# Nanobody variants against a DUF2141 domain-containing protein

Target, a DUF2141 domain-containing protein from Azospirillum: MIAPVTLLALAAAGTASAGELRATVRNVKPNQGKVMIALFDSAEAQAAKAPRAGYFAAAVGTELVAVFPDLPAGRYGLIAFQDLDNDGELATGLFGIPAEPHGFSRSARGSFGPPKFDDYAVPVGASGVVTTEIRLVE

Starting nanobody: QVQLVESGGGLVQPGGSLRLSCVDSRSISPFQRTNWYRQAPGKERELVAALNPYGKTKYADSVKGRFTISRDNAKNTVYLQMRDLKPEDTAVYYCNLGLFSSDPSGPWGQGTQVTVSS

Structure prediction before any mutation:
Amino acid sequence: MIAPVTLLALAAAGTASAGELRATVRNVKPNQGKVMIALFDSAEAQAAKAPRAGYFAAAVGTELVAVFPDLPAGRYGLIAFQDLDNDGELATGLFGIPAEPHGFSRSARGSFGPPKFDDYAVPVGASGVVTTEIRLVE
Amino acid sequence: QVQLVESGGGLVQPGGSLRLSCVDSRSISPFQRTNWYRQAPGKERELVAALNPYGKTKYADSVKGRFTISRDNAKNTVYLQMRDLKPEDTAVYYCNLGLFSSDPSGPWGQGTQVTVSS
């Protein structure tokens, strides 16, 4: 009974498992527009602007929590921005740097330009809950 | 992998109508901006219509009142309904997805030819 733990673990690992990722978005400007979050499951998906999932909500407080349930085991990158004028677009400034508040999972930052997918990707297991922080910056 | 397939083009007389379709091999997310572009011979590709994640639409001035963009999430399909077609609408039409900006994303599809001839 106890000795089959390895067999039970192998069998259990192959069935109906899903992880959950929770993102706390901080430094939100309250009562201005919406916070949008896109979840990508690969660098290729991010480059293609093809998110696996998304979330948006009115910016009522200085932070919010977004929940992404039912995720297969893998690595996930989150990109958030605060869409201050509700046009569904991230305003960009000089050199393509976002002009509106924005952030990446793990509060990742790039040295010059945005961080690479591997810098902000969050590992999610076959089960359980993983948390990450996205600090919006201007 | 993401692949967009445009269809519904053809040869039509001035004043006629066509409905273009854009199908995504992945589920088109309601969180994505969806766009129609066109490119006439010798001209730059131009935005024709856009539908943002909040349901707001945007149209080029040259097609306002004649073209309607819409989305059917159950079918993973975005449509461009074109009415009162003019010779100036002759072009290859492309759909493309955006997320946080109006800049086109990914690779372009093959497009669908619309020809309006008198």

The site spans target strands bearing Met36, Ala38, Phe40, Phe56, Ile79 and Phe81. These nonpolar residues are flanked by a loop containing Lys49 and Pro51 and an acidic loop running from Asn86 to Leu90. Numbering is sequential along each chain and follows no antibody scheme. All structures and outcomes here are computed predictions, not assay results.

## p.Phe100Trp and p.Ser102Arg

In the binder's CDR3, Phe100 rests against target Ile79, Phe81 and Leu90, sharing a backbone hydrogen bond with Leu90. Ser102 grazes target Glu89.

Bearing both changes, the nanobody is predicted to bind much more strongly than the start, and this variant becomes the baseline. Trp100 keeps the backbone bond and extends to target Met36, Ile37 and Ala38, while Arg102 forms a salt bridge with target Glu89. Wider nonpolar coverage and charge pairing may both contribute.

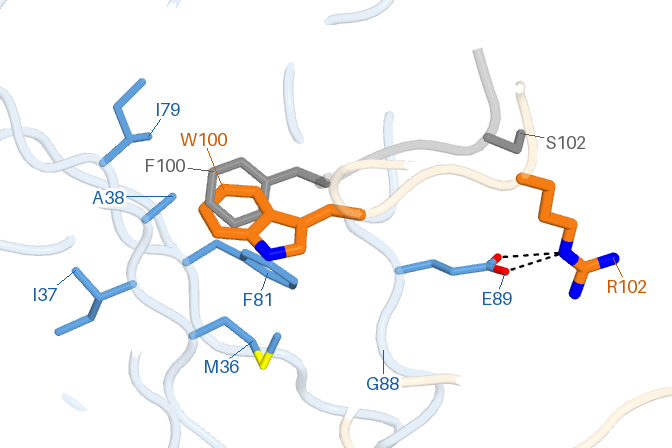
p.Phe100Trp and p.Ser102Arg, with old side chains gray, new ones orange, and target residues including Met36, Phe81 and Glu89 blue. These views use one predicted model apiece and draw its polar contacts as dashes; the text counts only contacts that most of the models share.

## p.Phe31Tyr

Phe31, in CDR1, lies along target Gly54, Tyr55 and Phe56.

In terms of predicted binding, p.Phe31Tyr makes the nanobody inferior to the baseline. Tyr31 touches target Ala53 and Gly54 but leaves both aromatic residues, perhaps because its hydroxyl is hard to accommodate in the original position.

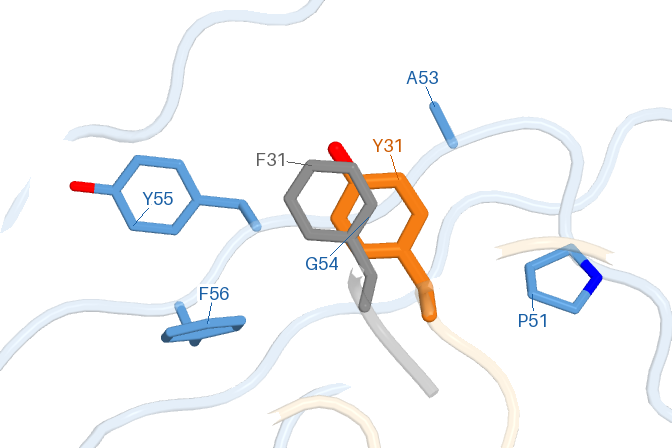
p.Phe31Tyr beside target Ala53, Gly54, Tyr55 and Phe56.

## p.Ser105Gly

Ser105, in CDR3, sits against target Lys49.

What p.Ser105Gly does is reduce predicted binding. Glycine only skims target Ala48 and Lys49, and removing the side chain may also loosen the binder's loop.

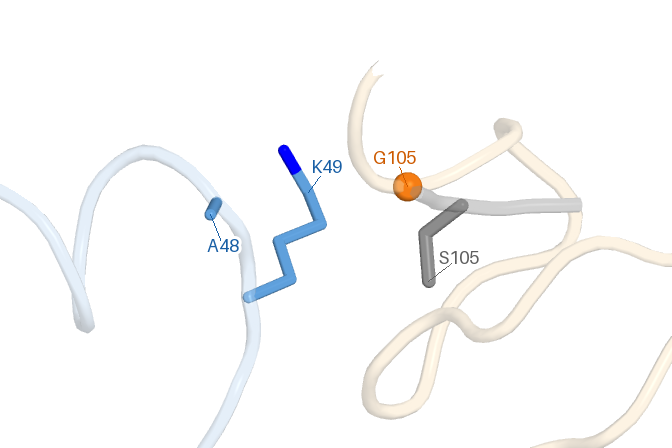
p.Ser105Gly near target Ala48 and Lys49.

## p.Gly98Ser and p.Ser105Asp

In CDR3, Gly98 has no lasting target contact, while Ser105 touches target Lys49.

The pair is a large gain for computed binding, and both changes join the baseline. Ser98 still lacks a stable contact, and Asp105 stays against target Lys49. The contacts do not explain a gain this large. A stiffer loop or attraction to the lysine's positive charge could play a part.

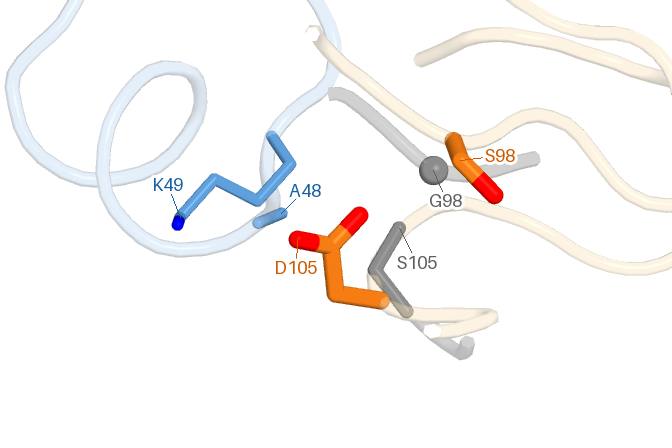
p.Gly98Ser and p.Ser105Asp with target Ala48 and Lys49.

## p.Ser27Trp and p.Trp100Ile

Ser27, in CDR1, brushes target Ala9. Binder Trp100 covers target Met36, Ile37, Ala38, Ile79 and Phe81 and bonds to the Leu90 backbone.

Relative to the baseline, this variant is predicted to be a far poorer binder. It cannot be placed reliably on the target, so its contacts are unknown. Isoleucine may be too small to replace the indole ring, though Trp27 could also be responsible.

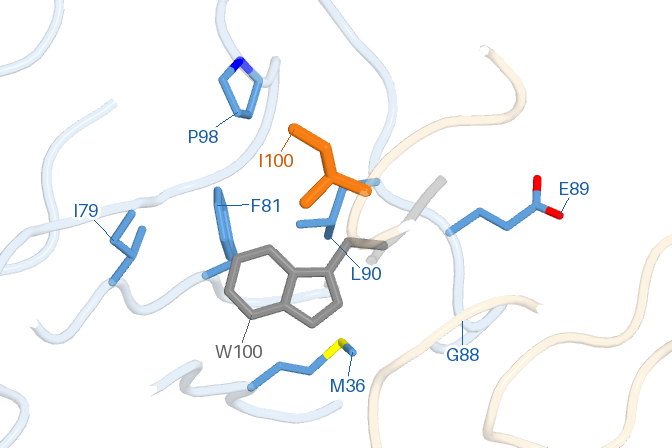
p.Trp100Ile with target Met36, Ile79, Phe81 and Leu90.

## p.Phe31Pro and p.Asn52Lys

Binder Phe31 lines target Gly54 to Phe56, and Asn52, in CDR2, hydrogen-bonds to the backbone of target Asp87.

With these substitutions, the nanobody is expected to bind less strongly than the baseline. Pro31 trades target Tyr55 for Met36, and Lys52 hardly meets target Asp87. The opposite charges apparently offer no substitute for the hydrogen bond, but either change could cause the drop.

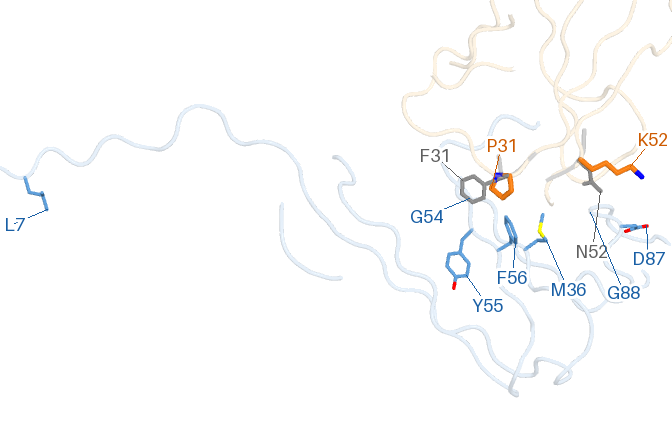
p.Phe31Pro and p.Asn52Lys with target Met36, Tyr55, Phe56 and Asp87.

## p.Tyr54Phe and p.Arg102Tyr

Tyr54, in CDR2, nestles among target Lys34, Met36, Phe56, Asn86 and Gly88 and hydrogen-bonds to Asp83. Binder Arg102 pairs with target Glu89.

For modelled binding, these changes leave the nanobody far inferior to the baseline. Phe54 keeps most of its neighbors but loses target Asp83, and Tyr102 touches target Glu89 without a salt bridge. Removing polar partners from these acidic residues is the likely cost.

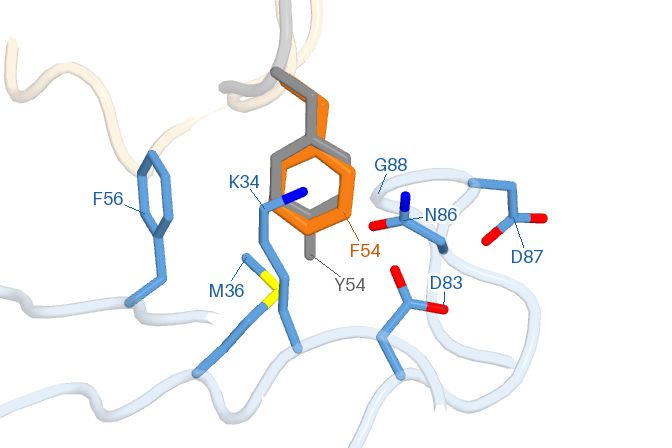
p.Tyr54Phe among target Lys34, Met36, Phe56 and Asp83.

## p.Ile28Ser and p.Leu99Tyr

Ile28, in CDR1, touches target Pro51 and Ala53. Leu99, in CDR3, touches target Ala38 and Phe40.

What this pair does is lower predicted binding. Ser28 hydrogen-bonds to the backbone of target Pro51 but gives up Ala53, while Tyr99 exchanges target Ala38 for Lys49. The new bond probably does not repay the lost nonpolar packing.

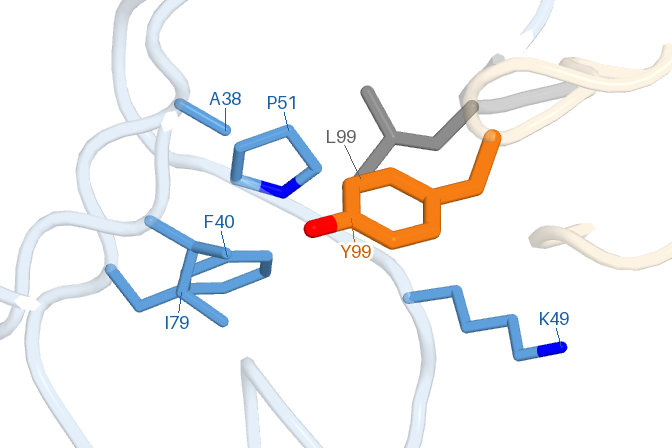
p.Leu99Tyr near target Ala38, Phe40 and Lys49.

## p.Gln32Phe

Gln32, in CDR1, leans on target Pro51.

p.Gln32Phe is a gain for predicted binding and enters the baseline. The ring keeps target Pro51 and adds Ala38, Ala53 and Gly54, small residues whose surface plausibly prefers a nonpolar partner to an amide. Meanwhile, binder Leu99 releases target Ala38, and binder Pro107 meets target Ala50.

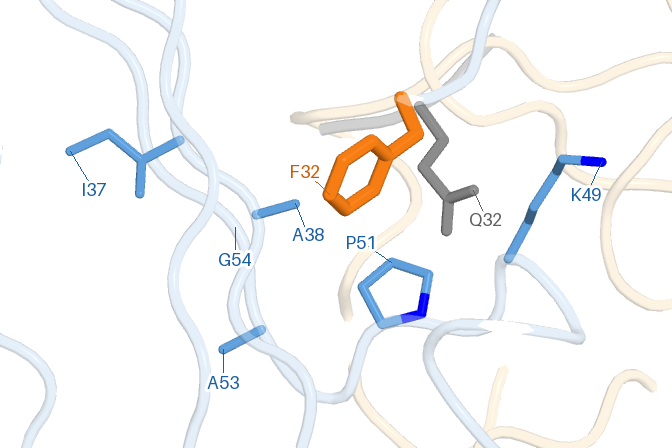
p.Gln32Phe with target Ala38, Pro51, Ala53 and Gly54.

## p.Leu99His and p.Asp105Tyr

Binder Leu99 now contacts target Phe40 and Pro51, and binder Asp105 contacts target Lys49.

Bearing both changes, the nanobody is computed to bind much less strongly than the baseline. No dependable arrangement of the complex emerges. A polar histidine on a nonpolar patch or extra bulk at position 105 could be responsible.

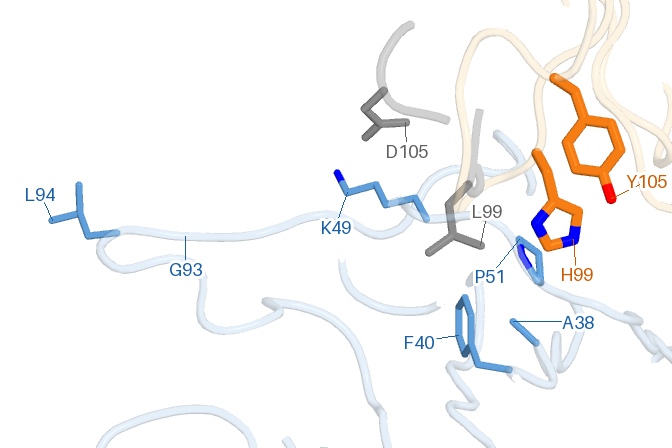
p.Leu99His and p.Asp105Tyr with target Phe40, Lys49 and Pro51.

## p.Leu99Trp and p.Trp100Phe

Binder Leu99 meets target Phe40 and Pro51, while its neighbor Trp100 spans target Met36 to Ala38 and Phe81.

In terms of predicted binding, the variant falls far below the baseline. Trp99 moves onto target Ile37, Ala38, Ile79 and Phe81, and Phe100 touches only target Phe81 and Leu90, keeping its backbone bond. The large ring seems not to be transferable between these positions, as the pair no longer covers target Met36, Phe40 or Pro51.

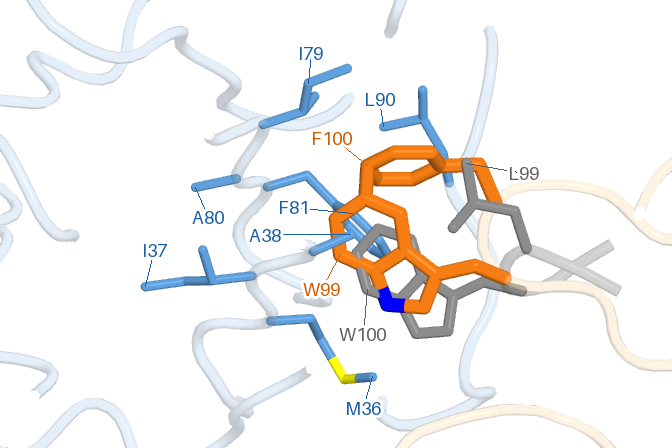
p.Leu99Trp and p.Trp100Phe with target Ala38, Ile79, Phe81 and Leu90.

## p.Tyr54Asn and p.Leu99Phe

Binder Tyr54 links target Lys34, Met36 and Phe56 with Asp83 and the acidic loop. Binder Leu99 rests on target Phe40 and Pro51.

The effect of these changes is to reduce modelled binding. Asn54 bonds to the backbone of target Asn86 and touches Asp87, abandoning the strands. Phe99 reaches target Ala38, Phe40, Lys49 and Ile79, which may not compensate for the missing tyrosine.

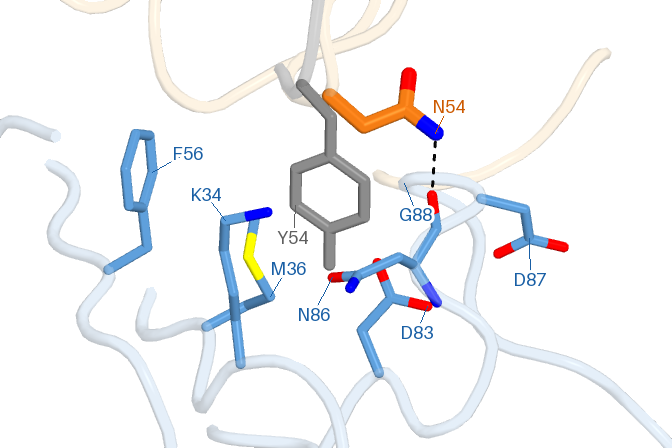
p.Tyr54Asn near target Asp83, Asn86 and Asp87.

## p.Phe31Pro and p.Leu99Trp

Binder Phe31 covers target Gly54 to Phe56, and binder Leu99 covers target Phe40 and Pro51.

The combination is a large loss for predicted binding. Pro31 makes no persistent contact, Trp99 retains only target Pro51, and binder Trp100 loses its backbone bond to target Leu90. The disruption thus appears to spread beyond the changed residues.

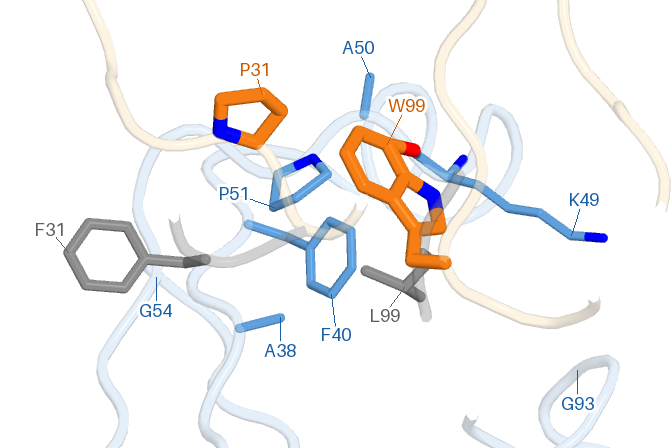
p.Phe31Pro and p.Leu99Trp with target Phe40, Pro51 and Gly54.

## p.Phe32Met and p.Asp105Ser

Binder Phe32 lies over target Ala38, Pro51, Ala53 and Gly54, with binder Asp105 against target Lys49.

Relative to the baseline, this variant is predicted to be a roughly equivalent binder, and it is not carried forward. Met32 touches only target Pro51, Ser105 keeps target Lys49, and binder Leu99 regains target Ala38. Such repacking may make both changes tolerable, although opposing effects could also cancel.

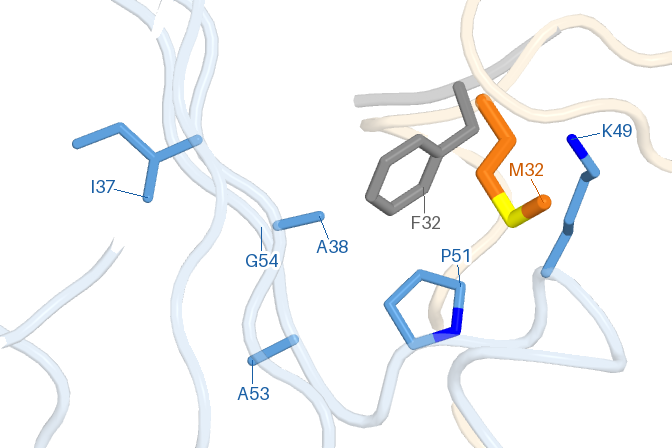
p.Phe32Met beside target Ala38, Pro51 and Ala53.

## p.Phe32Tyr and p.Trp100Met

Binder Phe32 occupies the patch around target Pro51, and binder Trp100 covers target Met36 to Ala38 and Phe81.

Carrying these substitutions, the nanobody is expected to bind much less strongly than the baseline. It shifts on the target, with Tyr32 hydrogen-bonding to the backbone of target Pro51. Met100 keeps target Met36 and the Leu90 bond but leaves Ile37, Ala38 and Phe81 for the acidic loop. Poorer coverage of the strands is a likely reason.

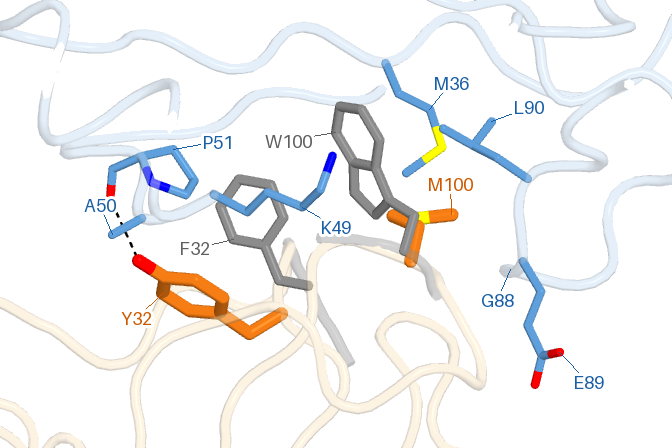
p.Phe32Tyr and p.Trp100Met with target Met36, Pro51, Glu89 and Leu90.

## The final design and what the target favors

The best design carries p.Gln32Phe, p.Gly98Ser, p.Phe100Trp, p.Ser102Arg and p.Ser105Asp. It is predicted to bind far better than the start, and its interface is modelled with confidence.

Final nanobody: QVQLVESGGGLVQPGGSLRLSCVDSRSISPFFRTNWYRQAPGKERELVAALNPYGKTKYADSVKGRFTISRDNAKNTVYLQMRDLKPEDTAVYYCNLSLWSRDPDGPWGQGTQVTVSS

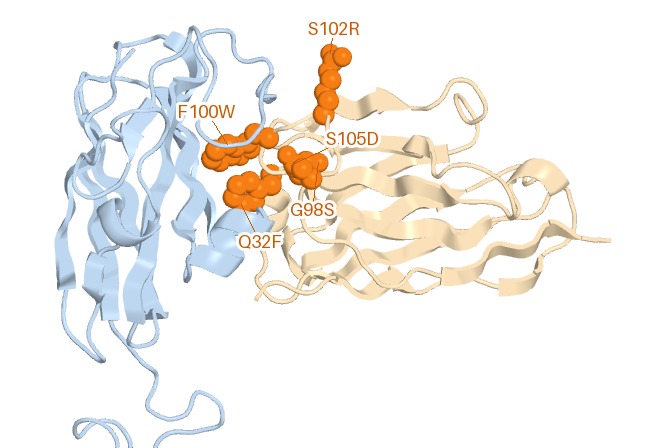
The final complex, with the target pale blue, the binder pale orange and side chains that differ from the start as orange spheres.

The predictions favor broad nonpolar coverage of the target's strands and Pro51 by binder Phe31, Phe32, Leu99 and Trp100. Single changes support phenylalanine over tyrosine at 31 and over glutamine at 32, where methionine may also serve.

They also favor polar partners for the target's acidic side: binder Tyr54 for target Asp83, Asn52 for the target Asp87 backbone, and Arg102 for target Glu89, alongside the backbone bond from position 100 to target Leu90. With binder Ser98 in place, either aspartate or serine at 105 appears acceptable beside target Lys49.

The binder changes to avoid are glycine at 105, tyrosine or proline at 31, aromatic rings at 99, smaller residues at 100, and removal of those polar partners. Apart from Gly105 and Tyr31, these cautions rest on paired changes, so each residue's share remains an inference.